Researcher: How does a binder hold a surface where charged side chains, hydrophobic ones and exposed backbone lie side by side? That is the problem at this site on Peptidase M15 from Caudoviricetes.

The target sequence: MFKFEERWPNFSKKELACRCGSCSVDSWENINFESLDKLQKMRIALGFAMPISSAFRCKNHKSEKSKKEPGAHGHGQGFDIACSHEQALTILECARKFGFTGVGVKQKGGGRFVHVDDMPNEPGKNRPRPHVWSY

The starting nanobody: EVQLVESGGRLVRTGGSLRLSCAASGDNISNYGMGWFRQAPGKEREVVADISSAGSRTWHADFVKGRFTISRDNAKNTVYLQMNSLKPEDTAVYYCAALYVHDIDSIEWHWGQGTQVTVSS

Here is the predicted structure of the unmutated complex.
Amino acid sequence: MFKFEERWPNFSKKELACRCGSCSVDSWENINFESLDKLQKMRIALGFAMPISSAFRCKNHKSEKSKKEPGAHGHGQGFDIACSHEQALTILECARKFGFTGVGVKQKGGGRFVHVDDMPNEPGKNRPRPHVWSY
Amino acid sequence: EVQLVESGGRLVRTGGSLRLSCAASGDNISNYGMGWFRQAPGKEREVVADISSAGSRTWHADFVKGRFTISRDNAKNTVYLQMNSLKPEDTAVYYCAALYVHDIDSIEWHWGQGTQVTVSS
Repeated sequence: MFKFEERWPNFSKKELACRCGSCSVDSWENINFESLDKLQKMRIALGFAMPISSAFRCKNHKSEKSKKEPGAHGHGQGFDIACSHEQALTILECARKFGFTGVGVKQKGGGRFVHVDDMPNEPGKNRPRPHVWSY
Repeated sequence: EVQLVESGGRLVRTGGSLRLSCAASGDNISNYGMGWFRQAPGKEREVVADISSAGSRTWHADFVKGRFTISRDNAKNTVYLQMNSLKPEDTAVYYCAALYVHDIDSIEWHWGQGTQVTVSS
């Protein structure tokens, strides 16, 4: 038994919750706790804030509606970390060391982030791991 | 298993300074990231500052930036929080914590008992 603020003090329930417009902040509870532990470990090691622009996504989320199978965010294992430049490069350098084998890069234009996830290797679902991609 | 004992909390006047110490025993803190946290009455515990295991990377919350400094002395197995320009809003119990990583990549924070800091007008 634990309190959120004591286990994951560098993150908030709000930033982890689905932003579909219909979910409450309690949707954060769909986050895979082992995946979030990895994120907290990386956060402490890197020593800079890692704002989460997207984490859990329910089936009604616009990025999930068209998918036959839930993606990493739908499984509660995906985190989009708002970052750019040096911080983004540092996250890319370290993600696999902390157990994240899926890495998506959006470093063009506004709204920059790096996606990390620890989904299993599932090439039959078009989700090979380890895998890097760009948006 | 690491055991953490905070010390140095006391009553100080607004604008004053205070140095908190966190003495560790039972394990070597050089293996762990560390943090200072605080909890005011009726509020949730919040992170004040954190520091990497080697001490090369630090972070401070915006509400203490420029006033508080986290540091560690791994040879003395001790973590510090230097607190300057204290305000009544800084009144809280301050906790030291070590981030344990278990073999299965799960985490657990190991907490000290806390030390009370009170800042008077």

Modeller: It has to cover the nonpolar parts while finding partners for the polar groups it buries. Every structure and binding outcome here is computed, not measured. Numbering is sequential along each chain, with no antibody scheme.

Researcher: Take the binder replacements S52N and I104L. S52, in CDR2, grazes target I44 and A45, while I104, in CDR3, has no lasting contact. What is the predicted effect on binding?

Modeller: Strongly positive, and this variant becomes the current lead. N52 rests against target A45 and hydrogen bonds to its backbone, whereas L104 gains no partner. That suggests the amide matters, though the pair cannot prove it.

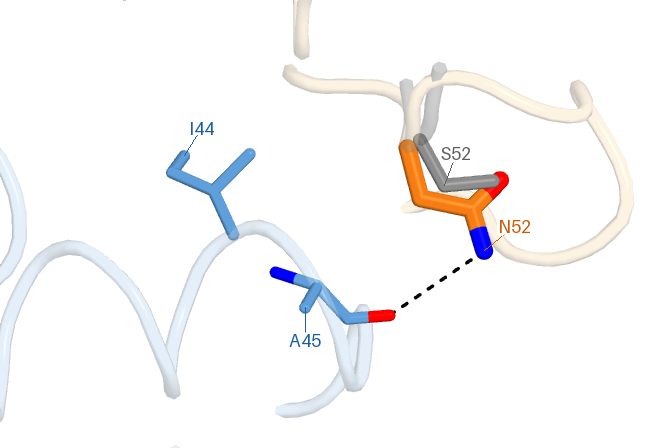
S52N beside target I44 and A45, with the old side chain gray, the new one orange and target residues blue. Throughout, dashed lines are the polar contacts of just the one model drawn; the text counts only contacts that most of the models share.

Researcher: D50, in CDR2, hydrogen bonds to target N10, forms a salt bridge with R43 and touches I44. How does D50G affect the bound state?

Modeller: It is predicted to be greatly destabilised, with no reliable pose. Glycine has no side chain, so both polar links are presumably lost.

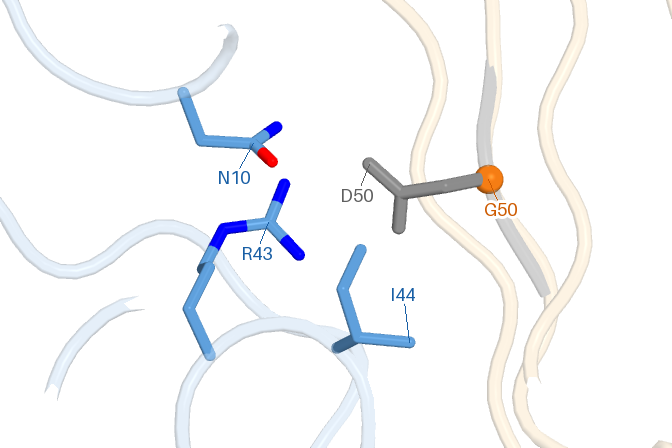
D50G overlaid on the lead's pose, with target N10, R43 and I44.

Researcher: What is expected from D50E with D105T? In CDR3, D105 forms a salt bridge with target K41.

Modeller: Binding is likely much impaired, and no convincing complex emerges. Glutamate keeps the charge but may overreach target N10 and R43, although either replacement could be responsible.

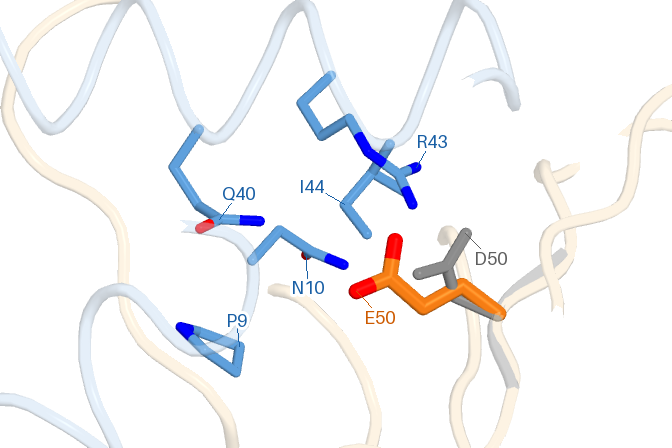
D50E overlaid on the lead's pose, near target N10, R43 and I44.

Researcher: What does N52M do, where asparagine bonds to the backbone of target A45?

Modeller: The predicted effect is strongly negative, leaving the binder's placement uncertain. Methionine cannot donate that hydrogen bond and may be too long for the space.

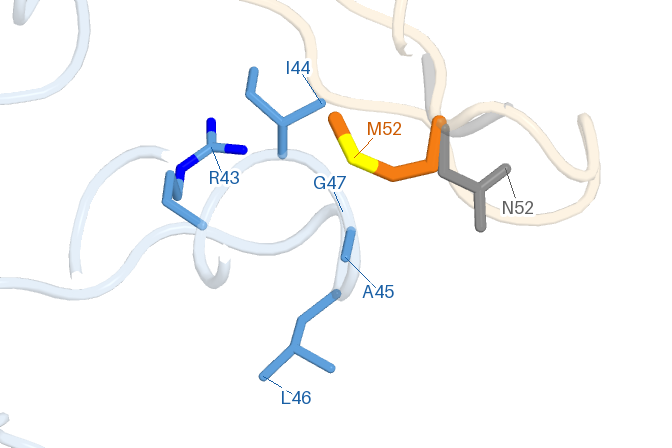
N52M overlaid on the lead's pose, along target R43 to G47.

Researcher: R57, in CDR2, bonds to target L46's backbone and touches L46 and G47. I107, in CDR3, lies against target D37 and Q40, its backbone bonding to D37. How does the complex fare with R57K and I107T?

Modeller: It is greatly destabilised in the prediction, with no dependable pose. Lysine's different bonding geometry or threonine's smaller nonpolar surface could explain it.

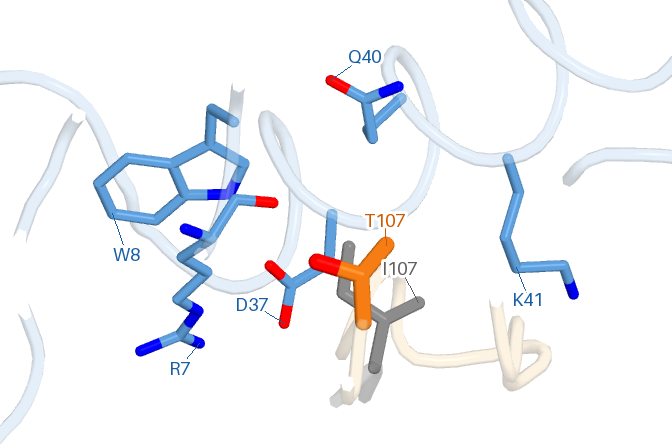
I107T overlaid on the lead's pose, near target R7, D37, Q40 and K41.

Researcher: What should we expect from D105S alone, at the salt bridge to target K41?

Modeller: Binding is likely improved, and this becomes the current lead. S105 makes a backbone hydrogen bond with target K41. Binder V101 shifts from K41 to target I44 and A45, and binder L99 reaches K41, while binder R57 and W59 lose some packing. Shedding the charge may let CDR3 settle better.

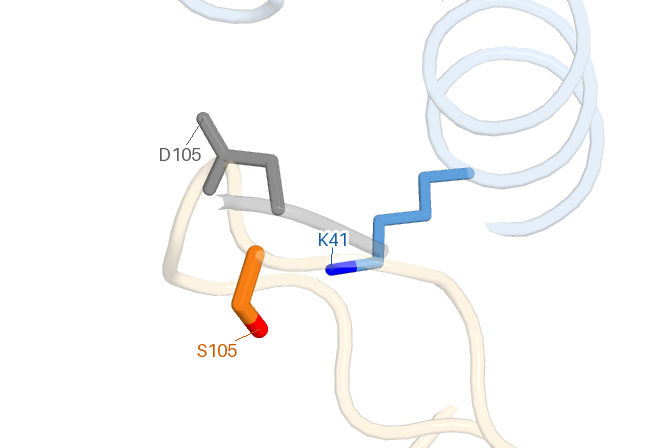
D105S beside target K41.

Researcher: I107 now touches target R7 as well as D37 and Q40. What is the effect of I107V?

Modeller: Strongly negative, by prediction. V107 touches target D37 and K41 but loses R7, Q40 and the backbone bond. Binder W109 also loses target Q40, and binder V101 loses target A45. One missing carbon may change how the surrounding loop sits.

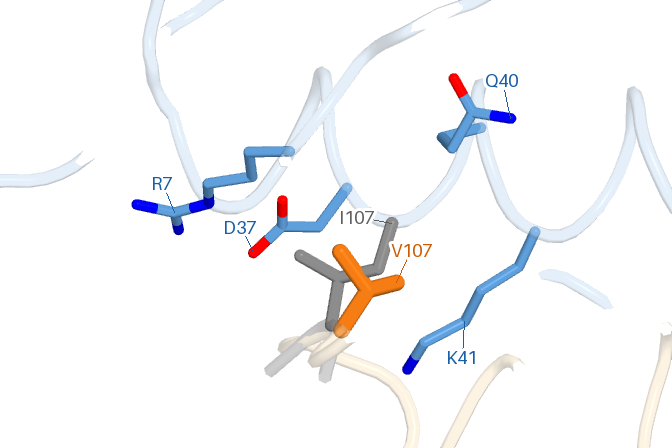
I107V among target R7, D37, Q40 and K41.

Researcher: G33, in CDR1, skims target I44, and D50 still holds target N10 and R43. How does the bound state respond to G33V with D50E?

Modeller: It is computed to be far less stable, with no trustworthy pose. Both variants containing E50 fare badly, which suggests the acid's length matters, but valine could also crowd target I44.

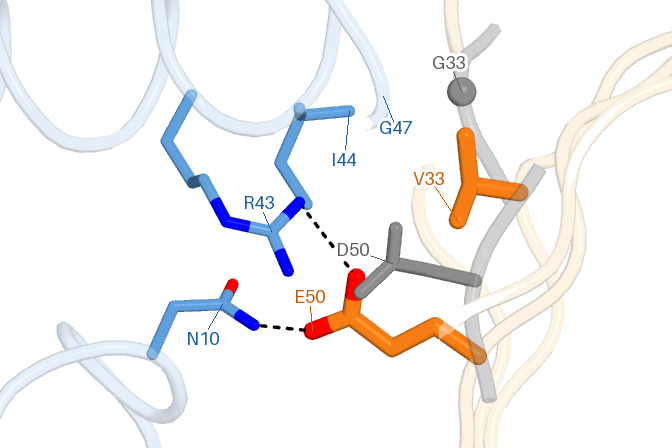
D50E and G33V with target N10, R43, I44 and G47.

Researcher: In CDR3, S106 brushes target D37 and K41. W109 bonds to the backbones of target E6 and R7 and lies against R7, P9, Q40 and I44. What is expected of S106N with W109M?

Modeller: Binding is likely much impaired, and no clear pose results. Losing the indole's broad face and NH donor is a plausible cause, though S106N may contribute.

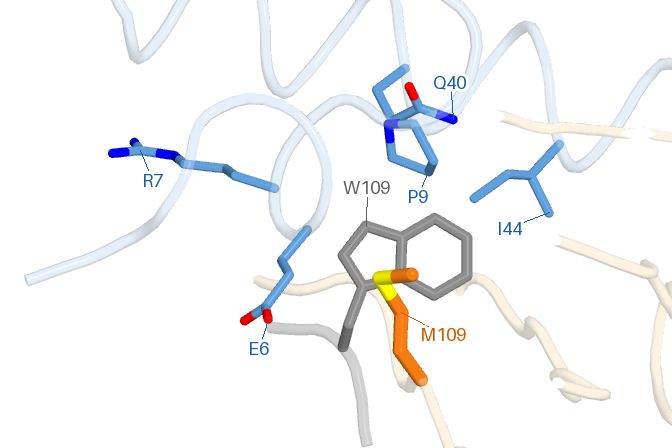
W109M with target E6, R7, P9, Q40 and I44.

Researcher: In the current lead, L104 rests on target F98 and G99. What does L104N do to binding?

Modeller: The prediction is neutral, so leucine stays. N104 has no lasting contact, and other CDR3 contacts loosen. Binder N52 and R57 regain contacts with target A45 and L46 that had lapsed, perhaps compensating.

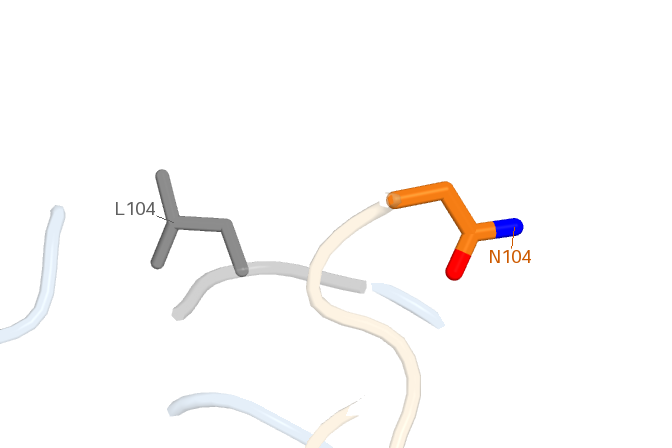
L104N, with the earlier binder overlaid on the new pose.

Researcher: M34, in CDR1, has no regular target partner. How does M34F affect the complex?

Modeller: It is predicted to be stabilised, making this the current lead. F34 only grazes target I44, so contacts do not explain the gain. The ring might support the binding loops from within.

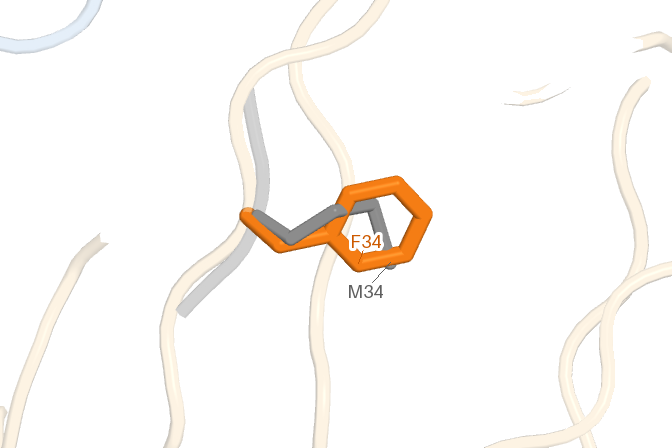
M34F in the binder.

Researcher: What about S106W with I107Q? S106 skims target D37 and K41, while I107 touches both, plus target R7 and Q40.

Modeller: Binding is likely comparable, and neither is kept. Q107 makes no steady contact, but W106 leans on target D37 and binder L99 reaches target Q40. These may offset the loss, so isoleucine is apparently not essential in every setting.

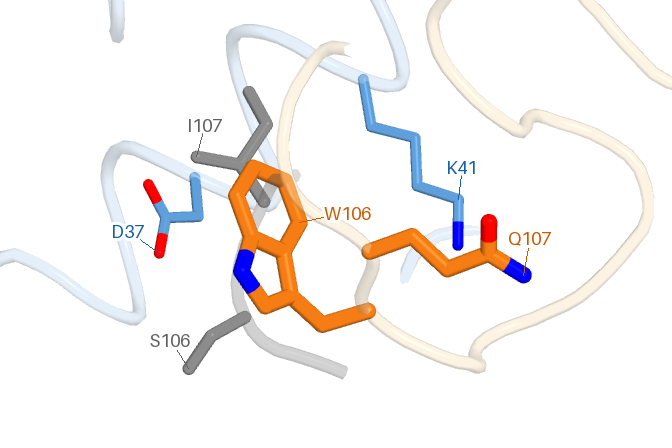
S106W and I107Q near target D37 and K41, with the earlier binder overlaid on the new pose.

Researcher: S105 has its backbone bond with target K41. What is the effect of S105N?

Modeller: Neutral, as modelled, so serine remains. N105 loses that contact and binder D103 loses its salt bridge to K41, but binder Y100 and S106 gain backbone bonds with that lysine. The loop seems able to engage it in several ways.

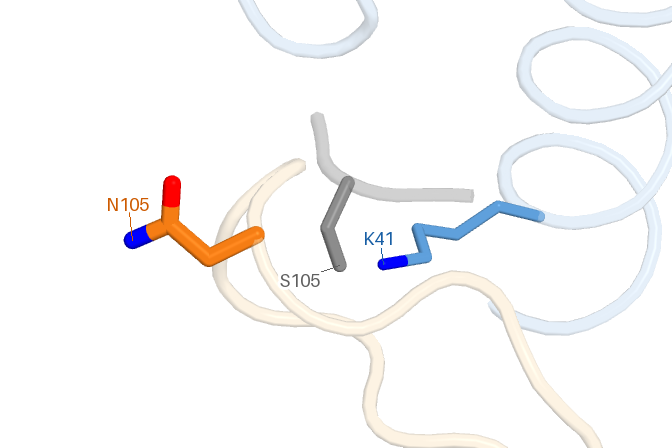
S105N beside target K41.

Researcher: How does the bound state take W109D, where tryptophan spans target E6, R7, P9, Q40 and I44?

Modeller: It is predicted to be severely destabilised, without a credible pose. Aspartate can neither cover that surface nor donate hydrogen bonds to backbone carbonyls, which probably explains the loss.

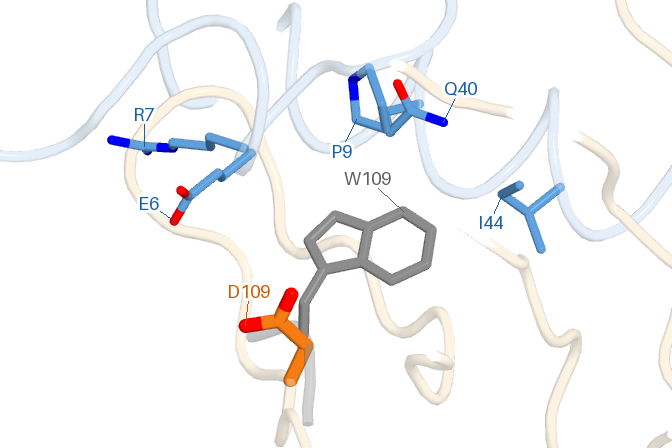
W109D overlaid on the lead's pose, with target E6, R7, P9, Q40 and I44.

Researcher: What is expected from L104I, at the contact with target F98 and G99?

Modeller: Likely comparable binding, so the lead stands. I104 keeps only target F98. This tolerance suggests that S52N supplied the gain when paired with I104L.

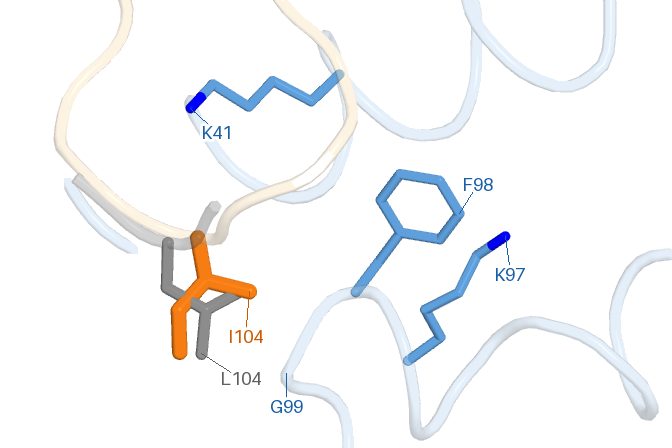
L104I near target K41, K97, F98 and G99.

Researcher: R57 bonds to target L46's backbone and touches G47. What effect does R57G have?

Modeller: A neutral one in the prediction, and arginine is retained. G57 hardly reaches target G47, while binder N52 gains packing against target A45. Arginine looks dispensable, which casts suspicion on I107T in the earlier pair with R57K.

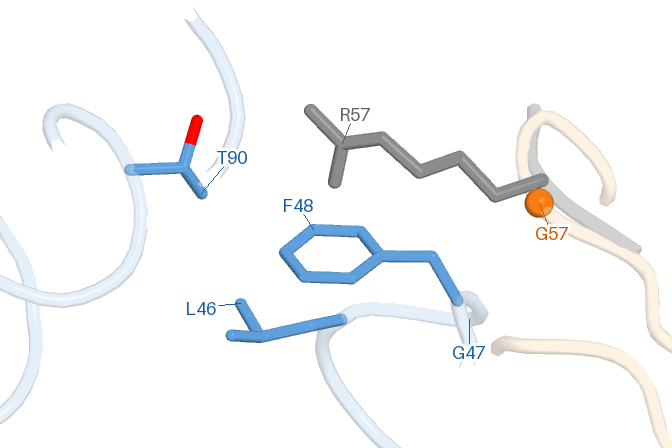
R57G near target L46, G47, F48 and T90.

Researcher: V101, in CDR3, lies against target K41, I44 and A45, and W109 bridges that helix and the stretch around target R7. How does the complex fare with V101I and W109N?

Modeller: It is computed to be greatly destabilised, with no settled placement. As with the other replacements of W109, losing the ring is the likely cause, though V101I is not tested alone.

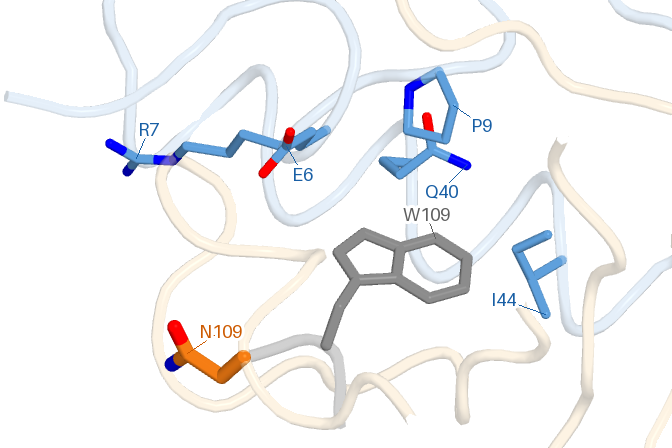
W109N overlaid on the lead's pose, with target E6, R7, P9, Q40 and I44.

Researcher: Which variant ranks highest overall?

Modeller: The one carrying M34F, S52N, I104L and D105S. Its interface is confidently predicted, and it ranks far above the start.

Its sequence: EVQLVESGGRLVRTGGSLRLSCAASGDNISNYGFGWFRQAPGKEREVVADINSAGSRTWHADFVKGRFTISRDNAKNTVYLQMNSLKPEDTAVYYCAALYVHDLSSIEWHWGQGTQVTVSS

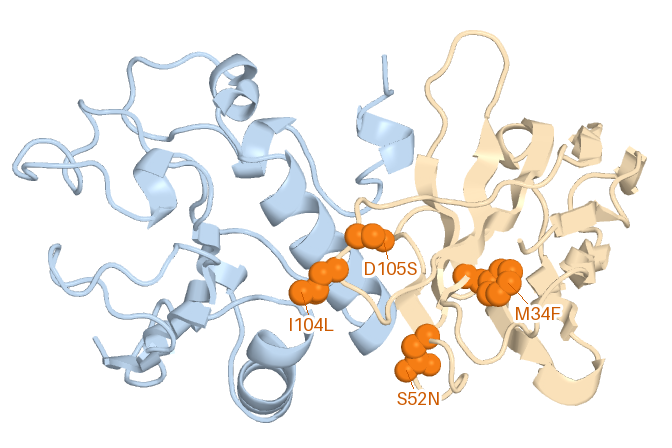
The whole final complex, with the target pale blue, the binder pale orange and side chains that differ from the start as orange spheres.

Researcher: So what does this target want from a binder?

Modeller: The predictions favour aspartate at binder position 50, meeting target N10 and R43, and tryptophan at 109, covering target P9 and I44 while bonding to nearby backbone. They also favour asparagine at 52, phenylalanine at 34, a small uncharged polar residue at 105 and isoleucine at 107, although glutamine there is tolerated alongside W106. Binder L99 and V101 provide nonpolar cover around target I44, while positions 57 and 104 are more forgiving.

They argue against removing the acid at 50, and probably against lengthening it. They also disfavour methionine at 52, trimming 107 to valine and giving up the indole at 109.